# Varying a nanobody against a bacterial UPF0102 protein

The target is SAMN04515665_12145, a bacterial protein of the UPF0102 family.

Target sequence: MPPTTELGARGERIAVAYLTDAGLRVLDRNWRCREGELDLVARDGDALVFCEVKTRRGTGYGHPVEAVTPAKRRRIRVLAQRWLAAHDDHAPVVRFDVVGVLVRPERPAVVTHLRGAFS

The binder is a 123-residue nanobody with this starting sequence: QVQLQESGGGLVQPGGSLRLSCAASGFTFSETWMYWVRQAPEKGLEWVSTIWFDGRLKYYKDSVKGRFTVSRDNAKNTLYLQMNSLKPEDAAQYYCAKPQPYPIGSGLEGLSRGQGTQVTVSS

The two are predicted to dock like this:
Amino acid sequence: MPPTTELGARGERIAVAYLTDAGLRVLDRNWRCREGELDLVARDGDALVFCEVKTRRGTGYGHPVEAVTPAKRRRIRVLAQRWLAAHDDHAPVVRFDVVGVLVRPERPAVVTHLRGAFS
Amino acid sequence: QVQLQESGGGLVQPGGSLRLSCAASGFTFSETWMYWVRQAPEKGLEWVSTIWFDGRLKYYKDSVKGRFTVSRDNAKNTLYLQMNSLKPEDAAQYYCAKPQPYPIGSGLEGLSRGQGTQVTVSS
């Protein structure tokens, strides 16, 4: 049973749909190893993309995507290394994206996609 | 500011060897994965090698596997490419490269790179 909240799971589904519509091919979701979990792994042409999904509830009109902390960046980099060691599906370029999802009652979600949000 | 300075290129005969160096400054080199890319005349950028920030994972274009070895020295902020058994098709301007935030375009064109160093292979 994934420990993901119901909100988090909904946000990831929205993010996957968004990224797929934008032309990325999602390779993995909620991939785990001893060091933690990667939200999404996707292919974008010559780039292998590790995408962090940030989901919030709200009634507003926008979603300011918070910067990923230095500690979280280091963790995501280690996790990306583990994913690459475990899989044959490489790309020449590795990229780290952030997708913010604002889930709103009775209205469409607002999606913000930051390509290469950190490195 | 970010600076990448490649060196070590030159003229070699087929089968020869060269070692390229890339001096890096203006960013945290030890937390950054690095790339070697190359460009032959009238061709686009071509990926050659990737090395993870701690040097544990290395990836190579198929045509250079077994001949090229990428390495890094994080204490010296330096990236290396050892090129053995050089072939005429390896002749190109070689660049070291790093990711940058919010890249324009995808893939190799979105990387930050230095001025490059020329490798020429002639018989």

The site on the target spans a helix bearing R77, Q81 and L84, a loop and strand from H90 to F96, the tail from L114 to S119, and a patch around D44. Numbering is sequential along each chain, with no antibody scheme applied.

All structures and binding changes here are computed, not measured. Each variant makes one replacement in the current lead, the best design up to that point.

## W33→I

W33, in the binder's CDR1 loop, lies against target V94, F96 and S119. In the predictions, replacing it with isoleucine appears to boost binding greatly, and the variant becomes the current lead.

I33 keeps only the V94 contact. Binder L57 gains target L84, and a hydrogen bond to target Q81 passes from binder W52 to D54. A smaller hydrophobic side chain may let the neighboring loop settle better against the helix.

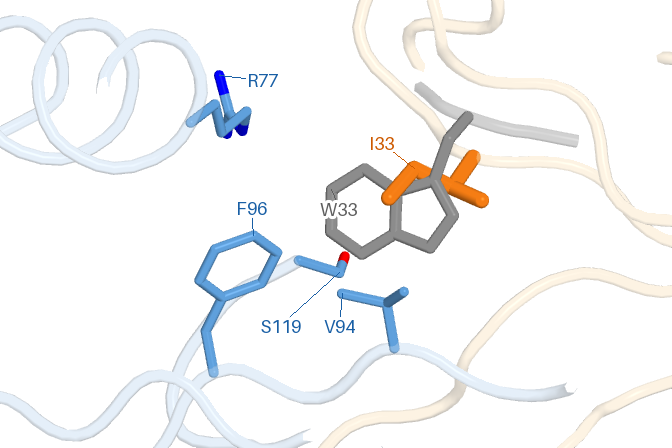
W33→I near target R77, V94, F96 and S119, with the old side chain gray, the new one orange and target residues blue. Only one of the repeated predictions is pictured each time, with dashes for its possible hydrogen bonds; the description keeps to bonds found in a majority of the models.

## T50→L

T50, in CDR2, hydrogen-bonds to the backbone of target P92. Bearing leucine here, the binder is predicted to bind more strongly, so the replacement is carried forward.

L50 only grazes target A91, P92 and V94. Elsewhere, binder P103 gains a backbone hydrogen bond to target R115, while binder D54 loses its bond to Q81. Leucine plausibly suits this nonpolar patch, though such light contacts explain the gain only partly.

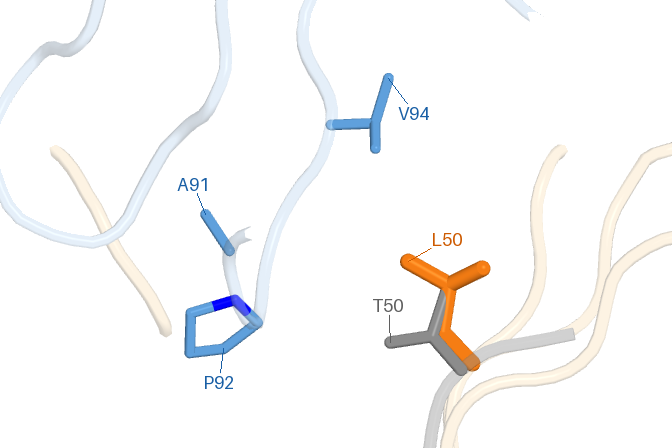
T50→L beside target A91, P92 and V94.

## W52→Q

W52 of CDR2 rests on target A80, Q81, L84 and V94. If it is replaced with glutamine, binding is expected to be far poorer, and the lead stays as it is.

The variant cannot be placed reliably on the target, so its contacts are unknown. The broad indole ring bridges helix and strand, a job that a slimmer, polar side chain probably cannot do.

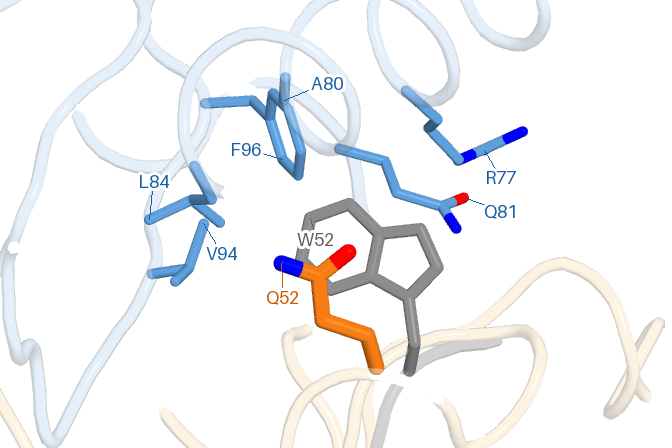
W52→Q among target R77, A80, Q81, L84, V94 and F96.

## I104→R

I104, in CDR3, makes a backbone hydrogen bond to target R115. Between the current lead and the arginine variant, neither is the clearly better predicted binder, and isoleucine stays.

R104 makes only glancing contact with R115. Tolerance of so different a residue suggests that this side chain contributes little to the interface.

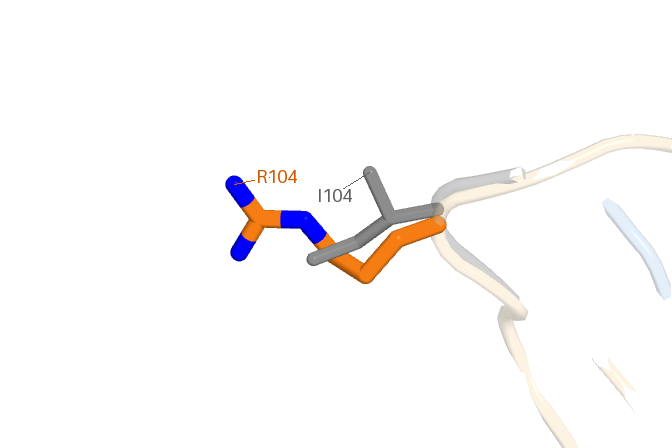
I104→R, with no target residue near enough to be drawn.

## P99→Y

P99 of CDR3 touches S119, the target's last residue. In silico, tyrosine here should lower affinity sharply, so proline is retained.

Y99 reaches target V93 and R95, but binder P103 and G105 lose their backbone hydrogen bonds to target R115. Exchanging a compact, rigid residue for a bulky one may reshape the loop, at a cost the new contacts cannot repay.

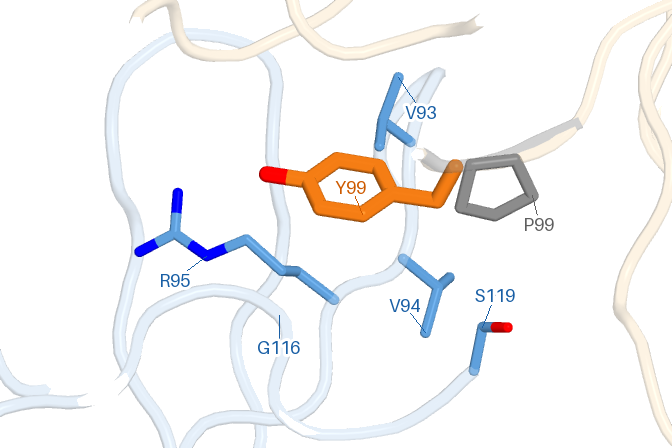
P99→Y with target V93, V94, R95, G116 and S119.

## P103→E

Binder P103 leans on target R115 and makes a backbone hydrogen bond to it. With glutamate in its place, the binder is modelled as binding much less strongly, and the variant is set aside.

E103 scarcely meets R115, and the hydrogen bond is gone, although binder E31 gains a backbone bond to target R77. Glutamate can pair with arginine, but no salt bridge appears here. The likely cost is a looser hold on R115.

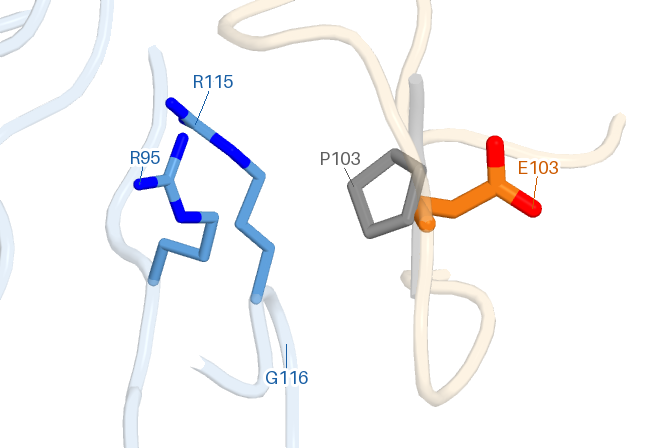
P103→E near target R95, R115 and G116.

## D54→P

In the current lead, D54 of CDR2 only brushes target Q81. If proline takes its place, predicted binding is comparable, so the lead is unchanged.

P54 has no consistent contact with the target, and binder P103 no longer rests against target R115. Position 54 seems peripheral enough for its charge to matter little.

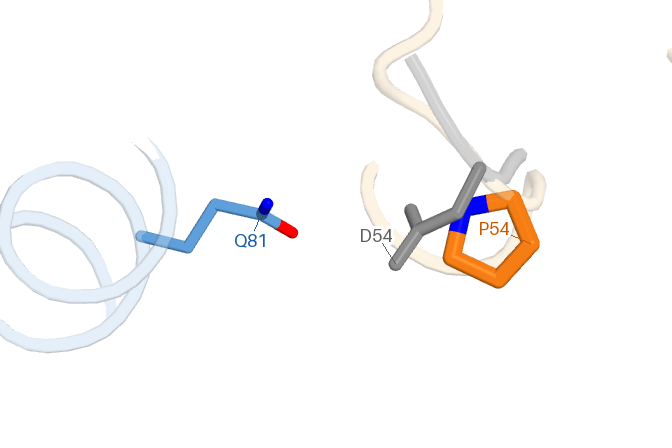
D54→P beside target Q81.

## Y102→G

Y102 of CDR3 lies on target L114 and A117, while its backbone hydrogen-bonds to the backbones of R115 and G116. Of the current lead and the glycine variant, the better predicted binder is the lead, by a wide margin.

G102 retains only a backbone bond to R115. The loop's contacts also shift: binder G105 switches from target R115 to D44, binder I104 meets target L24, and binder P103 and S106 lose their packing. Removing the ring and adding flexibility probably unseats CDR3.

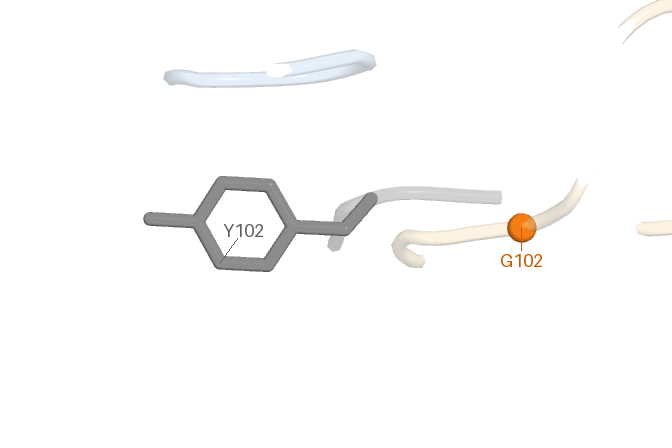
Y102→G, with the old binder laid onto the new pose and no target residue near enough to be drawn.

## Y35→T

Y35, in CDR1, sits against target V93 and hydrogen-bonds to the backbone of V94. By computation, threonine here should lower affinity, and tyrosine is kept.

T35 makes only faint contact with target P92, and the binder's framework residue W47 loses its hydrogen bond to the P92 backbone. Threonine also has a hydroxyl, but is apparently too short to deliver it to the strand.

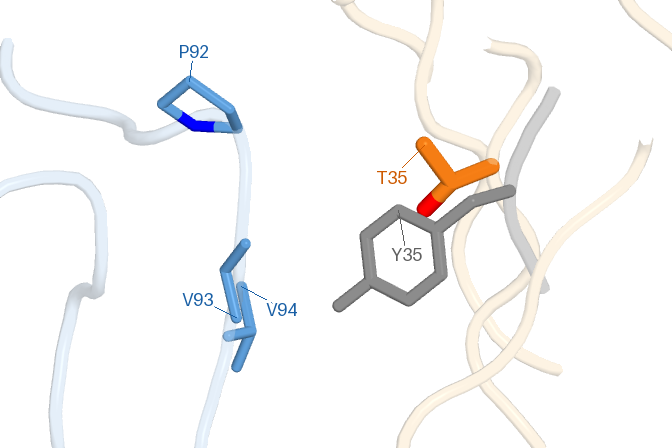
Y35→T facing target P92, V93 and V94.

## P103→A

This variant puts alanine in place of binder P103, which meets target R115 through packing and a backbone hydrogen bond. In the predictions, the replacement appears neutral, and it is not carried forward.

A103 gives up the packing but preserves the bond. Set beside the glutamate variant, which loses both, this suggests that the backbone interaction matters more than the proline ring.

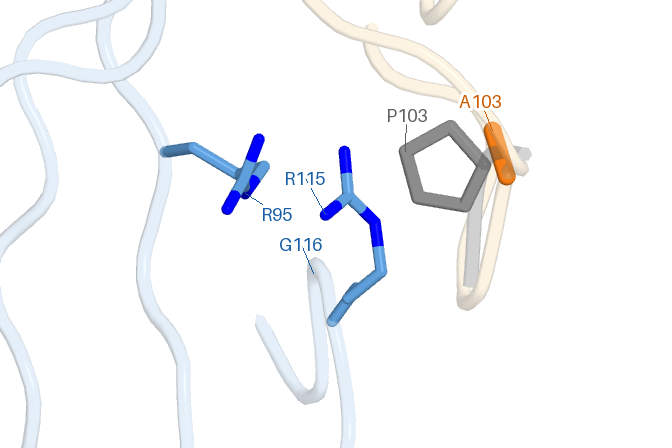
P103→A near target R95, R115 and G116.

## Y35→L

Leucine now replaces binder Y35, the partner of target V93 and the V94 backbone. Bearing this replacement, the binder is predicted to bind far less strongly, so the lead stands.

L35 still touches V93 but cannot make the side-chain hydrogen bond. In CDR3, P103 and G105 lose their bonds to target R115, and S106 leaves target D44. Taken with threonine, this implies that the position needs both reach and a polar tip.

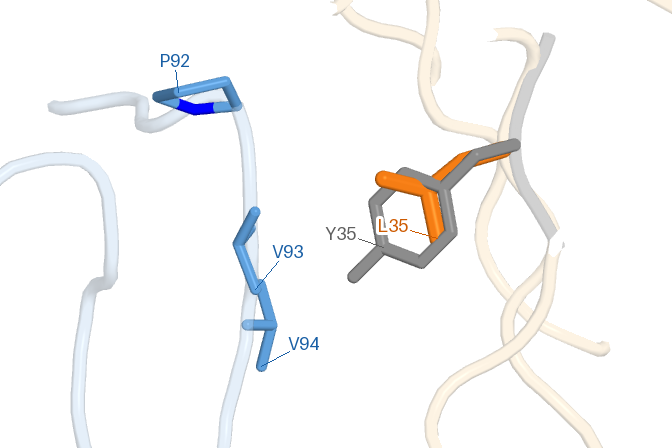
Y35→L facing target P92, V93 and V94.

## Y102→F

Binder Y102 covers target L114 and A117 and pairs with the backbones of R115 and G116. If it becomes phenylalanine, binding is expected to be comparable, and the lead keeps tyrosine.

F102 preserves all of these contacts. The hydroxyl therefore looks dispensable, while the glycine result points to the ring as the useful part.

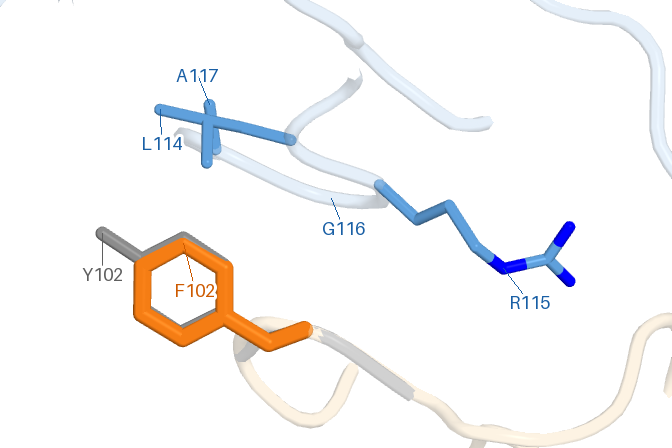
Y102→F alongside target L114, R115, G116 and A117.

## L57→M

L57 of CDR2 rests against target L84. Of the current lead and the methionine variant, neither comes out ahead in predicted binding, so leucine remains.

M57 touches target Q81 as well as L84. The two side chains are hydrophobic and similar in size, so they probably cover the helix about equally well.

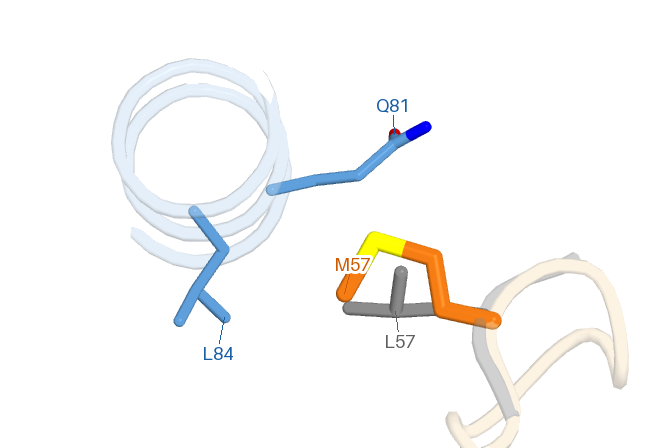
L57→M beside target Q81 and L84.

## F53→Y

F53, in CDR2, lies against target R77. In silico, tyrosine here should raise affinity, and this variant becomes the current lead.

Y53 keeps the R77 contact, extends to target S119 and hydrogen-bonds to its backbone. The added hydroxyl likely helps because it finds a partner while the ring continues to serve as before.

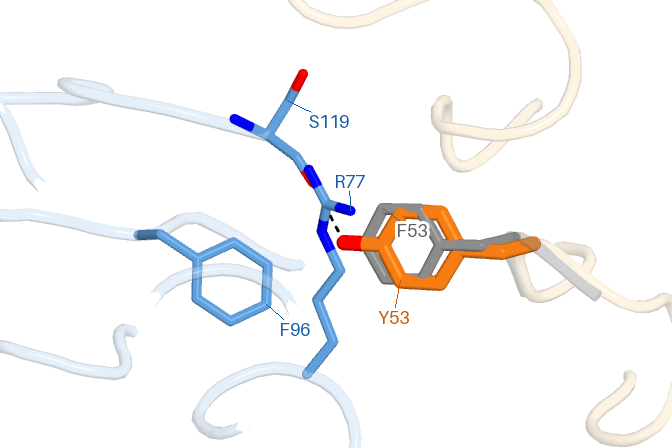
F53→Y with target R77, F96 and S119.

## S106→Y

S106 of CDR3 nestles against target D44. In the predictions, replacing it with tyrosine appears to compromise binding severely, and serine stays.

Y106 contacts target R115 in place of D44. The large ring may not fit where serine sits, and could crowd an arginine that the CDR3 backbone already engages.

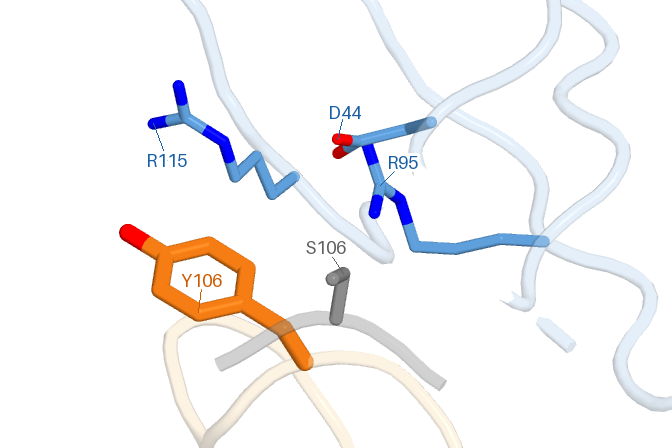
S106→Y near target D44, R95 and R115.

## S106→F

The same binder serine, next to target D44, is replaced with phenylalanine. With this side chain, the binder is predicted to bind less strongly, and the lead is again unchanged.

F106 also trades D44 for target R115, and binder L57 loses contact with target Q81. Both aromatic replacements point to bulk as the problem, though the contacts do not explain why tyrosine fares worse.

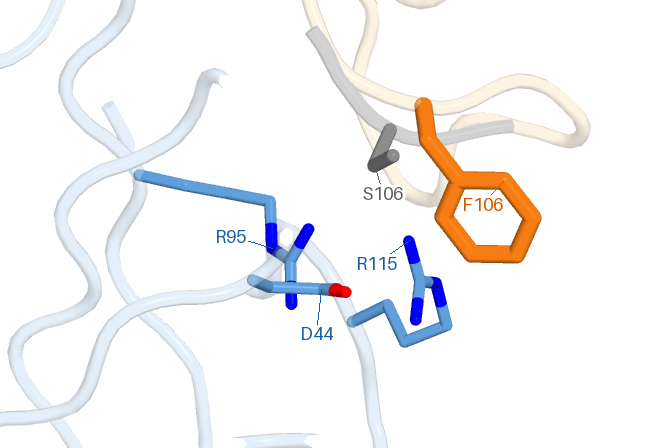
S106→F near target D44, R95 and R115.

## W33→I, T50→L and F53→Y together

The best design in the series carries these three replacements. It is predicted to bind far better than the start, and its interface is modelled with confidence.

Final sequence: QVQLQESGGGLVQPGGSLRLSCAASGFTFSETIMYWVRQAPEKGLEWVSLIWYDGRLKYYKDSVKGRFTVSRDNAKNTLYLQMNSLKPEDAAQYYCAKPQPYPIGSGLEGLSRGQGTQVTVSS

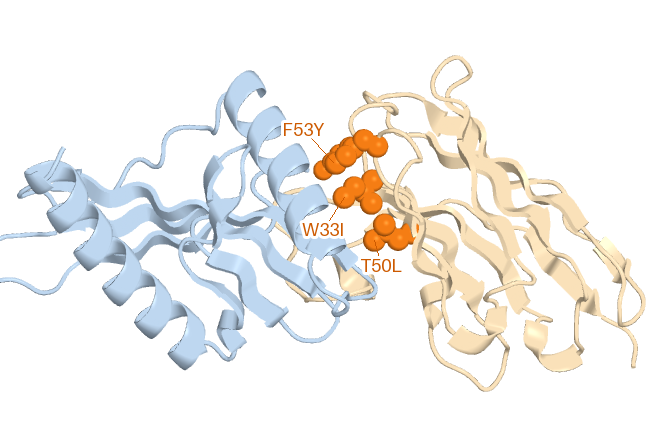
The whole final complex, with the target pale blue, the binder pale orange and the side chains of I33, L50 and Y53 as orange spheres.

## What this target wants from a binder

Along the target's P92 to V94 stretch, the predictions favor hydrophobic cover with well-placed backbone hydrogen bonds. Binder Y35 supplies both, as does W47. Isoleucine is preferred to tryptophan at binder position 33, and leucine to threonine at 50.

Against the helix, they favor tryptophan at binder position 52, leucine or methionine at 57, and tyrosine at 53, where the hydroxyl can reach the backbone of target S119.

At the target's tail, they favor an aromatic ring at binder position 102 and a CDR3 backbone that hydrogen-bonds to target R115 and G116. Compact residues suit the nearby binder positions: proline at 99, proline or alanine at 103, and serine at 106. Positions 54 and 104 each tolerate the one replacement tried.

The changes to avoid, by these predictions, are removing the binder's rings at 35, 52 or 102, adding aromatic bulk at 99 or 106, and placing glutamate at 103.